# Mutating a nanobody against thioredoxin

The target is thioredoxin: MALQVTDANFEEEVLKCDLPSLVDFWAPWCGPCRAMGPVIDEMAQEYAGTVKIAKMNVDENPATPSKYGIRAIPTLILFKGGEVVEQITGAVSKSSIKEMLQSKAL

The starting nanobody, numbered sequentially rather than by an antibody scheme: QVQLVESGGGLVRTGGSLRLSCAASGSSFRLSAVKWYRQAPGLQREWIATIAKSGFIIYASSVEGRFTGSRENEETVYLYLNNLEPEDTAVYYCEVWDEDEDASYWGQGTQVTVSS

In silico complex, binder last:
Amino acid sequence: MALQVTDANFEEEVLKCDLPSLVDFWAPWCGPCRAMGPVIDEMAQEYAGTVKIAKMNVDENPATPSKYGIRAIPTLILFKGGEVVEQITGAVSKSSIKEMLQSKAL
Amino acid sequence: QVQLVESGGGLVRTGGSLRLSCAASGSSFRLSAVKWYRQAPGLQREWIATIAKSGFIIYASSVEGRFTGSRENEETVYLYLNNLEPEDTAVYYCEVWDEDEDASYWGQGTQVTVSS
């Protein structure tokens, strides 16, 4: 299962993480977000120890999505060394996410 | 059952402003995320904004910068319409999706008319 991150722990869990970190910004009212959730959970297990894969529920956490200019969900943001290195807006396939991780994270 | 009521529509000149509200009534329901839509004559209903329960807001590009949402409390949200143009003429609706029932609740709509 992917780690749930919050506005309170985002800095420690994502920005200060030594691994590249992929964050899925989602909400329960977002159908495409709910469809992508299981894919994200599979990948969190698959990439354990190499890429941190986490989720943030924007219905409970307003500050971080605002700070990173999230204008639509789902949105995936890849962090490396505390900086944004890639952002994908909209639902995407598992293979697209894997390609992005290979080119930008690993 | 949740009952949603939009209000605040009216006639306004180009460049004017209106404040729309979406209020929930009924027993113990409290607003979760509220989606705003509009439907102009002869067009399909267009999503324009979503106000998350947390207060985080996303806008359609057609209204970003001119429309601003806010959450008053658990039962009422506002949509501020600024710098209105004739193309903004439409019936404005709010919608709340009930996760437990997988059902949407809609208001009756409030008419916004922008004159030149």

Every structure and every effect on binding described here comes from computation, not experiment.

## Trial 1

The binder's Ser32, in CDR1, makes no lasting target contact, while Thr50, in CDR2, rests against the target's Trp29. What do Ser32 to Gly and Thr50 to Val do to the strength of the complex?

Prediction: They strengthen it, and this design becomes the reference.

Gly32 also stays clear, Val50 still meets Trp29, and the binder's Ile58 gains contact with the target's Ile73. Swapping a hydroxyl for a methyl plausibly suits the tryptophan ring, though either mutation could be responsible.

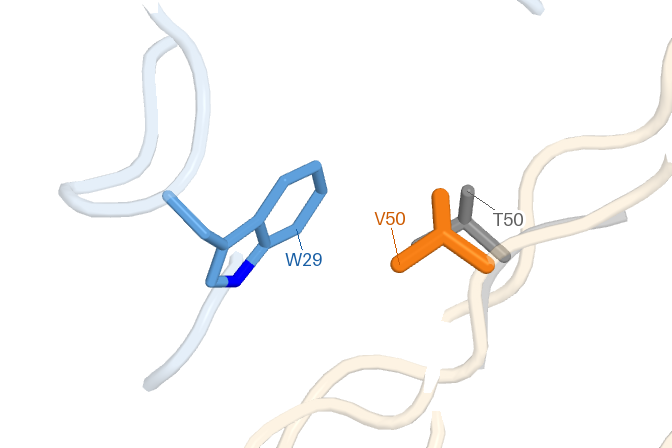
Thr50 to Val beside the target's Trp29, with the old side chain gray, the new one orange and target residues blue. In every panel, a dashed line is a polar contact in that particular model; a bond that most other predictions lack is treated as absent in the text.

## Trial 2

The binder's Phe56, in CDR2, nestles among the target's Val58, Pro62, Pro65 and Ile70. Would Phe56 to Tyr be a step backward?

Prediction: Yes, binding worsens sharply.

Tyrosine keeps the valine and proline contacts and hydrogen-bonds to Ile70's backbone. That bond may not repay the cost of taking a hydroxyl out of water and into a nonpolar patch.

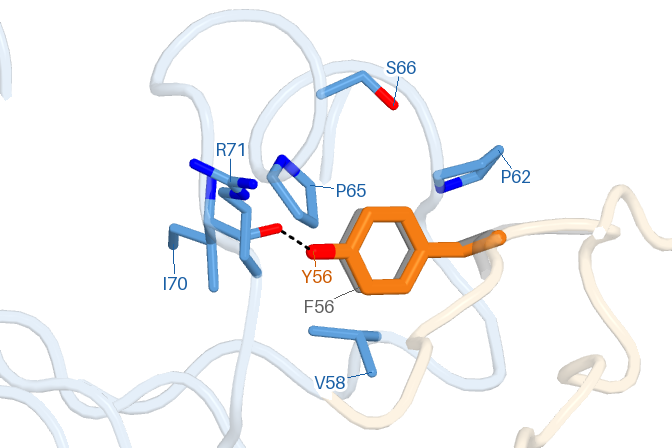
Phe56 to Tyr among target residues including Val58, Pro62, Pro65 and Ile70.

## Trial 3

Phe56 covers that nonpolar patch, and the binder's Tyr59 only grazes the target's Arg71. How do Phe56 to Val and Tyr59 to Asp affect binding?

Prediction: They impair it.

Val56 reaches only the prolines. The new aspartate forms a backbone hydrogen bond and a salt bridge with Arg71, but the binder's framework Glu64 loses its own bridge to that arginine. The likely net result is swapped charge partners and poorer packing.

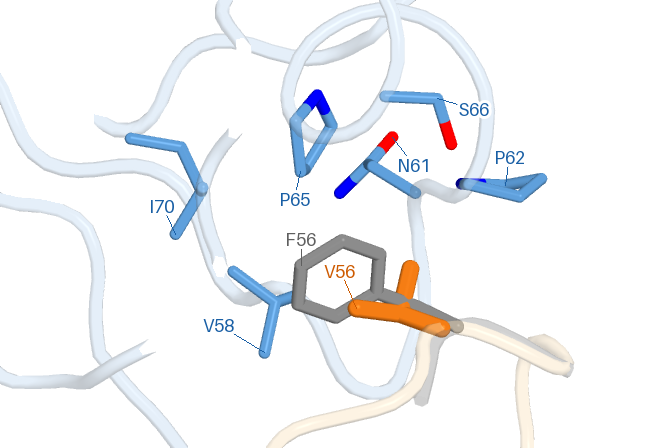
Phe56 to Val near the target's Val58, Pro62, Pro65 and Ile70.

## Trial 4

In CDR3, the binder's Glu99 just brushes the target's Pro28. What does Glu99 to Thr do to the complex?

Prediction: It weakens it.

Threonine brushes Pro28 just as lightly, so the contacts do not explain the loss.

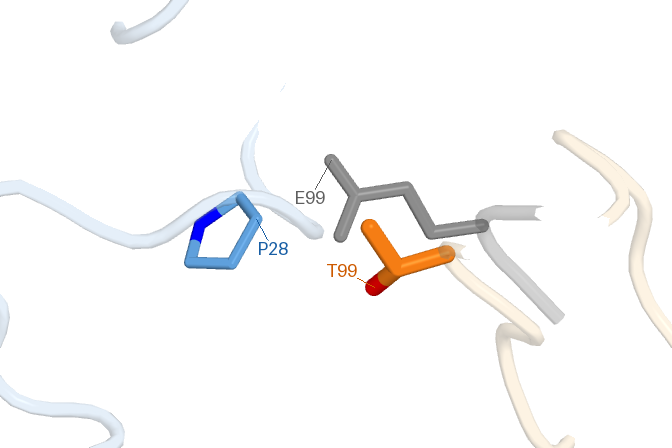
Glu99 to Thr beside the target's Pro28.

## Trial 5

The binder's Ser54, in CDR2, hydrogen-bonds to the backbone of the target's Val58 and Asp59 and lies against Glu60 and Pro62. Would Ser54 to Glu, together with Phe56 to Ile in the nonpolar patch, be a setback?

Prediction: Yes, a large one.

The nanobody binds in a different orientation, with Glu54 out of steady contact and Ile56 skimming the target's Ser66. Repulsion from the acidic Asp59 and Glu60 could contribute, as could losing the ring.

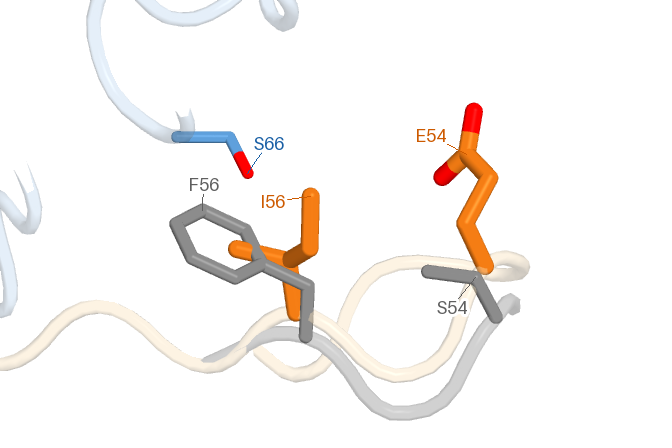
Ser54 to Glu and Phe56 to Ile near the target's Ser66, with the old binder laid onto the new pose.

## Trial 6

The binder's Val50 touches the target's Trp29, and Ala52, in CDR2, touches the target's Asp59. How do Val50 to Thr and Ala52 to Gly affect binding?

Prediction: They impair it greatly.

Thr50 keeps its contact, but Gly52 only grazes Trp29 and Asp59. The binder's Phe56 leaves the target's Pro62 and picks up Trp29 and Ile73. Alanine's methyl may help seat the loop, though the return to threonine could also matter.

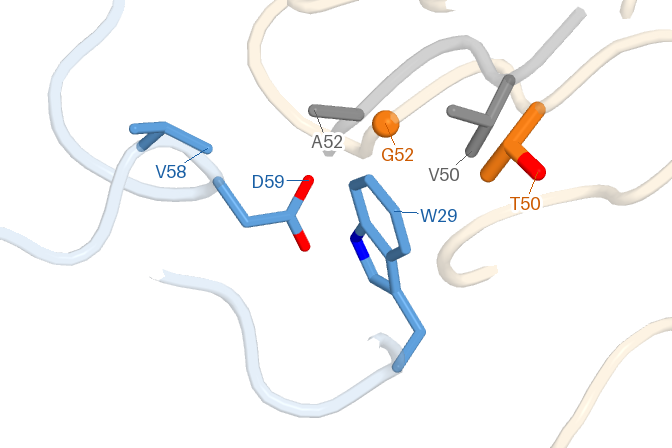
Ala52 to Gly and Val50 to Thr near the target's Trp29, Val58 and Asp59.

## Trial 7

The binder's Ala33, in CDR1, sits against the target's Trp29, and Ala52 against Asp59. What do Ala33 to Gln and Ala52 to Tyr do to the strength of the complex?

Prediction: They weaken it substantially.

Gln33 scarcely reaches Asp59, and Tyr52 hydrogen-bonds to the target's Val58 backbone. The nanobody moves, bringing its Trp47 onto the target's Trp29, Cys30 and Ile73 and breaking the hydrogen bond from its Lys35 to Trp29's backbone. The larger side chains probably do not fit the original arrangement.

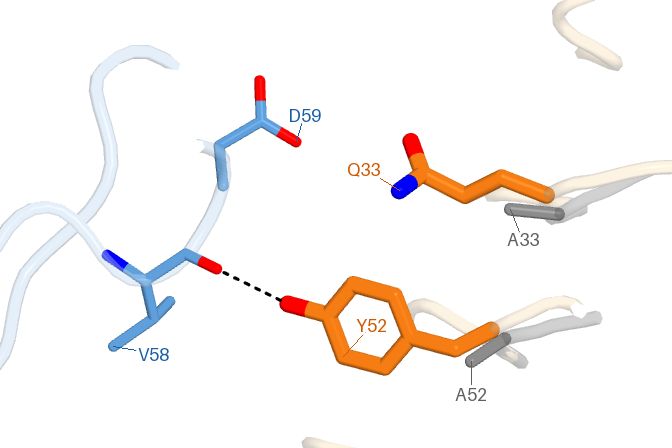
Ala52 to Tyr and Ala33 to Gln near the target's Val58 and Asp59, with the old binder laid onto the new pose.

## Trial 8

In CDR2, the binder's Lys53 touches the target's Asp59 and hydrogen-bonds to it through the backbone, while Ile58 lies along the target's Arg71, Ala72 and Ile73. Would Lys53 to Leu and Ile58 to Phe be a step backward?

Prediction: Yes, binding worsens greatly.

No reliable binding arrangement emerges, so there are no contacts to interpret. Lost positive charge near Asp59 and crowding at position 58 are both possible causes.

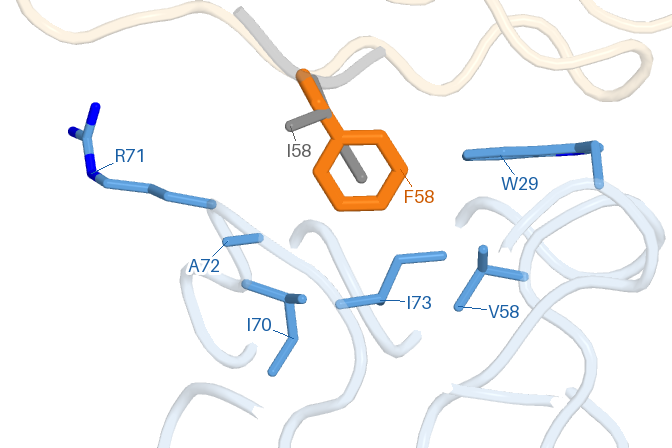
Ile58 to Phe near target residues including Arg71, Ala72 and Ile73.

## Trial 9

The binder's Val50 leans on the target's Trp29. How does Val50 to Trp affect binding?

Prediction: It impairs it severely.

The new tryptophan still meets Trp29, but the binder loses its Lys35 hydrogen bond, its Ala52 contact with the target's Asp59 and its Phe56 contact with the target's Pro62. The bulky ring seems to wedge its neighbors out of place.

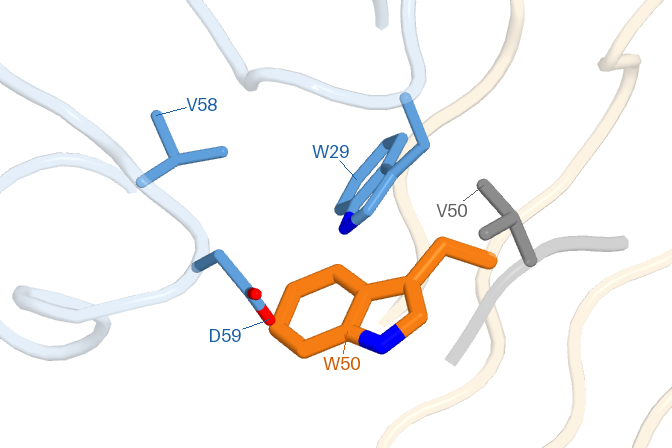
Val50 to Trp near the target's Trp29, Val58 and Asp59.

## Trial 10

The binder's Phe56 occupies the nonpolar patch, and Ile58 follows the target's Arg71 to Ile73 stretch. What do Phe56 to Trp and Ile58 to Trp do to the complex?

Prediction: They weaken it greatly.

The nanobody cannot be placed with confidence. Tryptophan may be too large for either site, but the pair cannot tell us which.

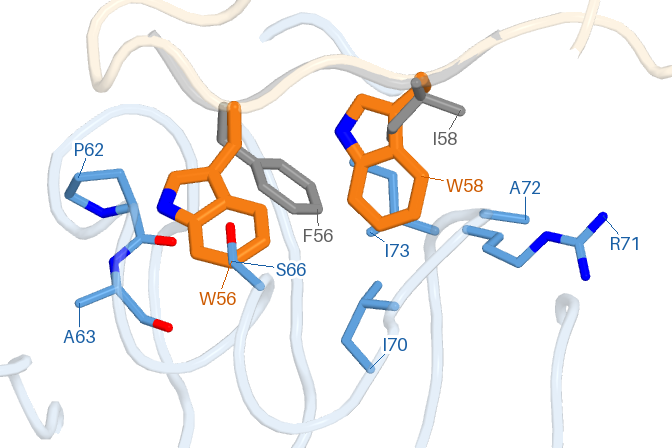
Phe56 to Trp and Ile58 to Trp near the target's Pro62 and Ile70 to Ile73, with the variant laid onto the earlier pose.

## Trial 11

The binder's Lys53 contacts the target's Asp59, with a hydrogen bond from its own backbone. Would Lys53 to Pro be a setback?

Prediction: Yes, a severe one.

The model finds no dependable placement. Proline has no backbone NH to donate, restricts the loop's shape and removes a positive charge, any of which could hurt here.

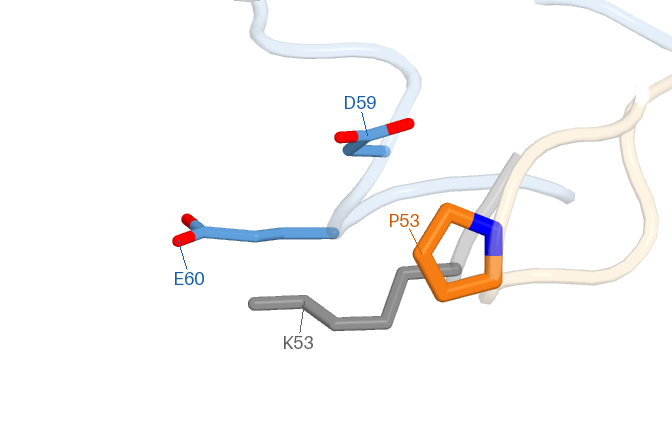
Lys53 to Pro beside the target's Asp59 and Glu60.

## Trial 12

The binder's Ser54 bonds to the target's backbone at Val58 and Asp59, and Ile58 rests along Arg71 to Ile73. How do Ser54 to Asn and Ile58 to Trp affect binding?

Prediction: They impair it greatly.

The complex has no well-defined geometry. Every aromatic tried at binder position 58 shares this result, hinting at limited room, although each comes with another mutation.

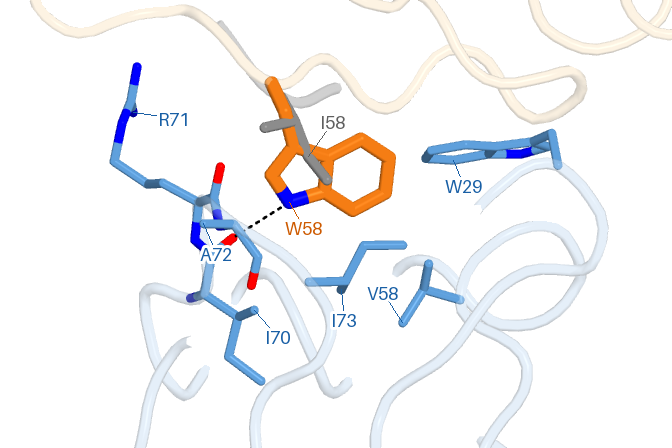
Ile58 to Trp near target residues including Arg71, Ala72 and Ile73.

## Trial 13

The binder's Ala33 meets the target's Trp29, and Phe56 covers the nonpolar patch. What do Ala33 to Ile and Phe56 to Thr do to the strength of the complex?

Prediction: They weaken it substantially.

The binder's position is too uncertain to assign contacts. Isoleucine may crowd Trp29, while threonine offers a small, partly polar substitute for a ring.

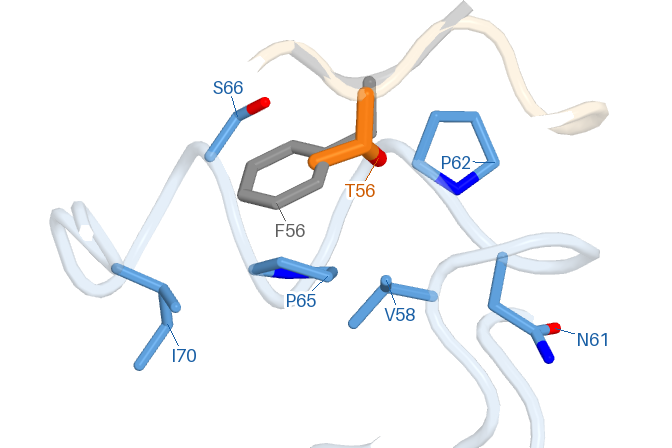
Phe56 to Thr near the target's Val58, Pro62, Pro65 and Ile70, with the variant laid onto the earlier pose.

## Trial 14

The binder's Ala52 tucks against the target's Asp59. Would Ala52 to Asn be a step backward?

Prediction: Yes, binding worsens sharply.

Asn52 finds no steady partner. The nanobody slides, putting its Trp47 on the target's Trp29 and losing the Ala33 contact and the Lys35 and Lys53 hydrogen bonds. With only one residue changed, this suggests the site is too tight for even a modest polar side chain.

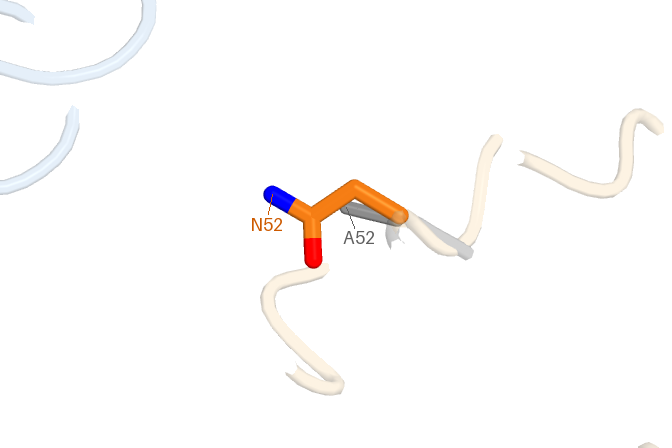
Ala52 to Asn, with the old binder laid onto the new pose and no target residue close enough to draw.

## Trial 15

The binder's Ser54 hydrogen-bonds to the target's backbone, and Phe56 sits in the adjoining nonpolar patch. How do Ser54 to Val and Phe56 to Tyr affect binding?

Prediction: They impair it severely.

The binder again settles with its Trp47 on the target's Trp29. Val54 makes no lasting contact, and Tyr56 only skims the target's Pro62. Tyrosine alone already carries a large predicted penalty, so valine's share is unclear.

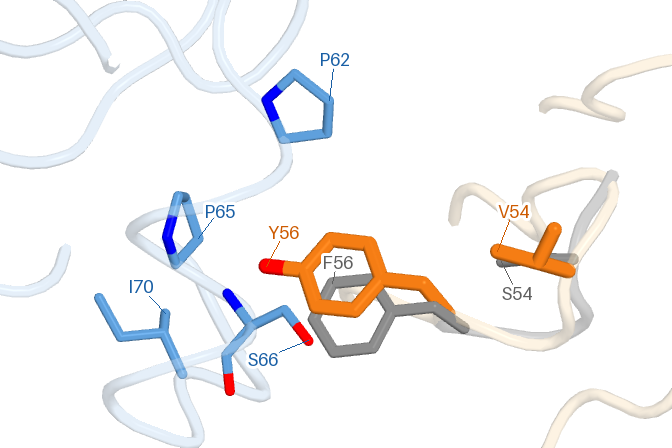
Phe56 to Tyr and Ser54 to Val near the target's Pro62, Pro65, Ser66 and Ile70, with the old binder laid onto the new pose.

## Trial 16

The binder's Phe56 contacts the target's Val58, Pro62, Pro65 and Ile70. What does Phe56 to Asp do to the complex?

Prediction: It weakens it greatly.

The nanobody adopts another orientation, where Asp56 hydrogen-bonds to the target's Ser66. Burying a charge among nonpolar residues is costly, which probably explains why it leaves the patch.

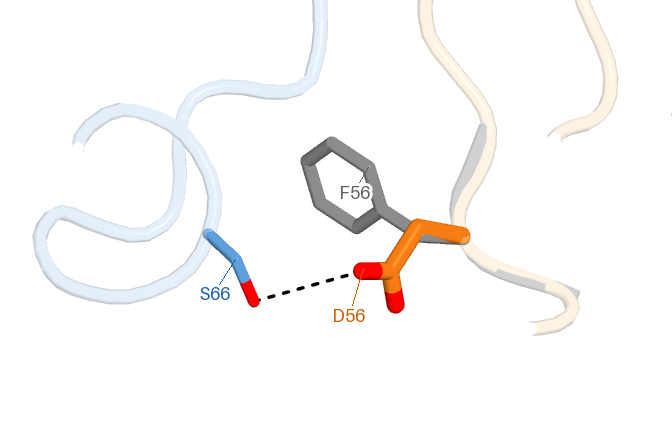
Phe56 to Asp beside the target's Ser66, with the old binder laid onto the new pose.

## Trial 17

The binder's Ser54 bonds to the backbone of the target's Val58 and Asp59 and touches Glu60 and Pro62. Would Ser54 to Lys be a step backward?

Prediction: No, a step forward, and this design becomes the reference.

Lys54 gives up the Val58 bond but keeps the backbone bond to Asp59 and the contacts with Glu60 and Pro62. It forms a salt bridge with Glu60, and the binder's Lys53 now does too. Complementing this acidic loop apparently outweighs the lost hydrogen bond.

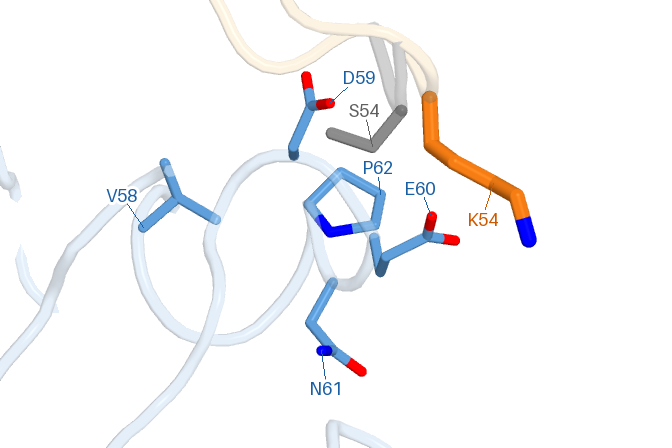
Ser54 to Lys beside the target's Val58, Asp59, Glu60, Asn61 and Pro62.

## Trial 18

The binder's Ala52 touches the target's Asp59, while Trp97, in CDR3, lies against the target's Pro28, Trp29 and Arg34. How do Ala52 to Ile and Trp97 to Tyr affect binding?

Prediction: They impair it greatly.

Ile52 grazes the target's Val58 and Pro62, Tyr97 has no steady contact, and the binder's Trp47 moves onto Trp29. The same displacement accompanies the other enlargements of Ala52, so tyrosine need not be the cause.

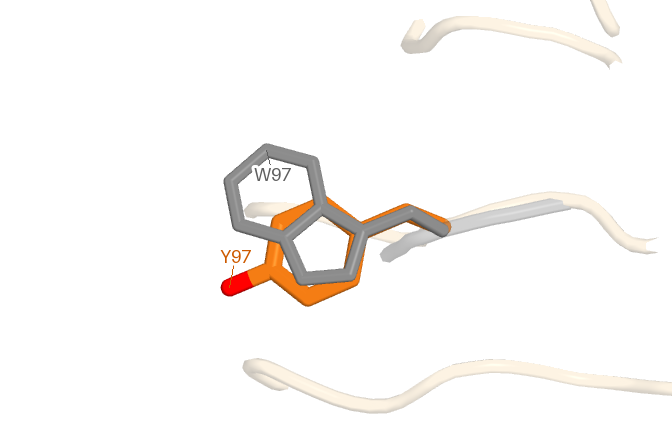
Trp97 to Tyr, with the old binder laid onto the new pose and no target residue close enough to draw.

## Trial 19

The binder's Phe56 still rests among the target's Val58, Pro62, Pro65 and Ile70. What does Phe56 to His do to the strength of the complex?

Prediction: It weakens it substantially.

His56 lies against the target's Ser66 instead, and the binder shifts, losing its Ala33, Lys35 and Ala52 contacts. A smaller, more polar ring seems unable to hold the patch.

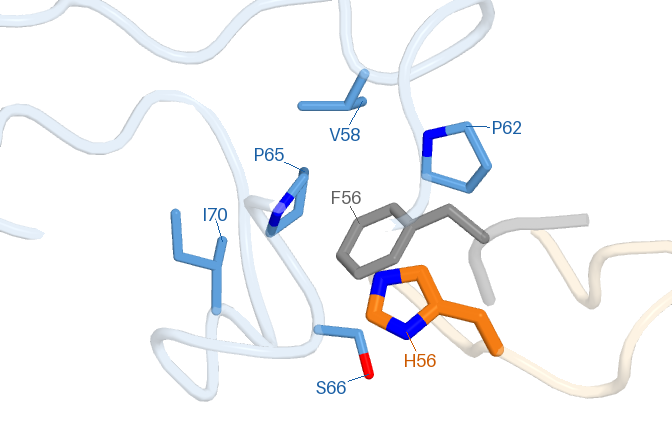
Phe56 to His near the target's Val58, Pro62, Pro65, Ser66 and Ile70.

## The best design

The design from trial 17 is best overall, carrying Ser32 to Gly, Thr50 to Val and Ser54 to Lys. Its interface is modelled with confidence, and its predicted binding is far better than the starting nanobody's.

Its sequence: QVQLVESGGGLVRTGGSLRLSCAASGSSFRLGAVKWYRQAPGLQREWIAVIAKKGFIIYASSVEGRFTGSRENEETVYLYLNNLEPEDTAVYYCEVWDEDEDASYWGQGTQVTVSS

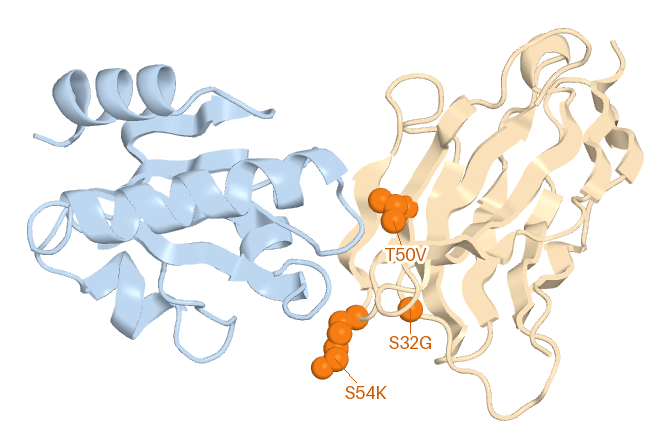
The final complex, with the target pale blue, the binder pale orange and side chains that differ from the start as orange spheres.

## What thioredoxin wants from a binder

Around the target's Trp29, the predictions favor compact nonpolar side chains at binder positions 33 and 50, here alanine and valine, with Lys35 bonding to the target's backbone and Trp97 spanning Pro28, Trp29 and Arg34. Tryptophan at 50 is strongly disfavored.

At the target's acidic Asp59 and Glu60, they favor lysines at binder positions 53 and 54, which combine backbone hydrogen bonds with salt bridges. Avoid proline at 53, and keep the neighboring Ala52, since everything tried there, larger or smaller, fares much worse, alone or in a pair.

For the target's Val58, Pro62, Pro65 and Ile70 patch, they favor phenylalanine at binder position 56, where even tyrosine and histidine are costly. Nearby, the binder's Ile58 follows the target's Arg71 to Ile73 and Glu64 pairs with Arg71. Aromatics at 58 look risky, and the binder's Glu99 is preferred over threonine for reasons the contacts do not reveal.

Overall, the predictions favor complementary charge that preserves the existing fit, and disfavor added bulk at tight sites or polarity in the nonpolar patch.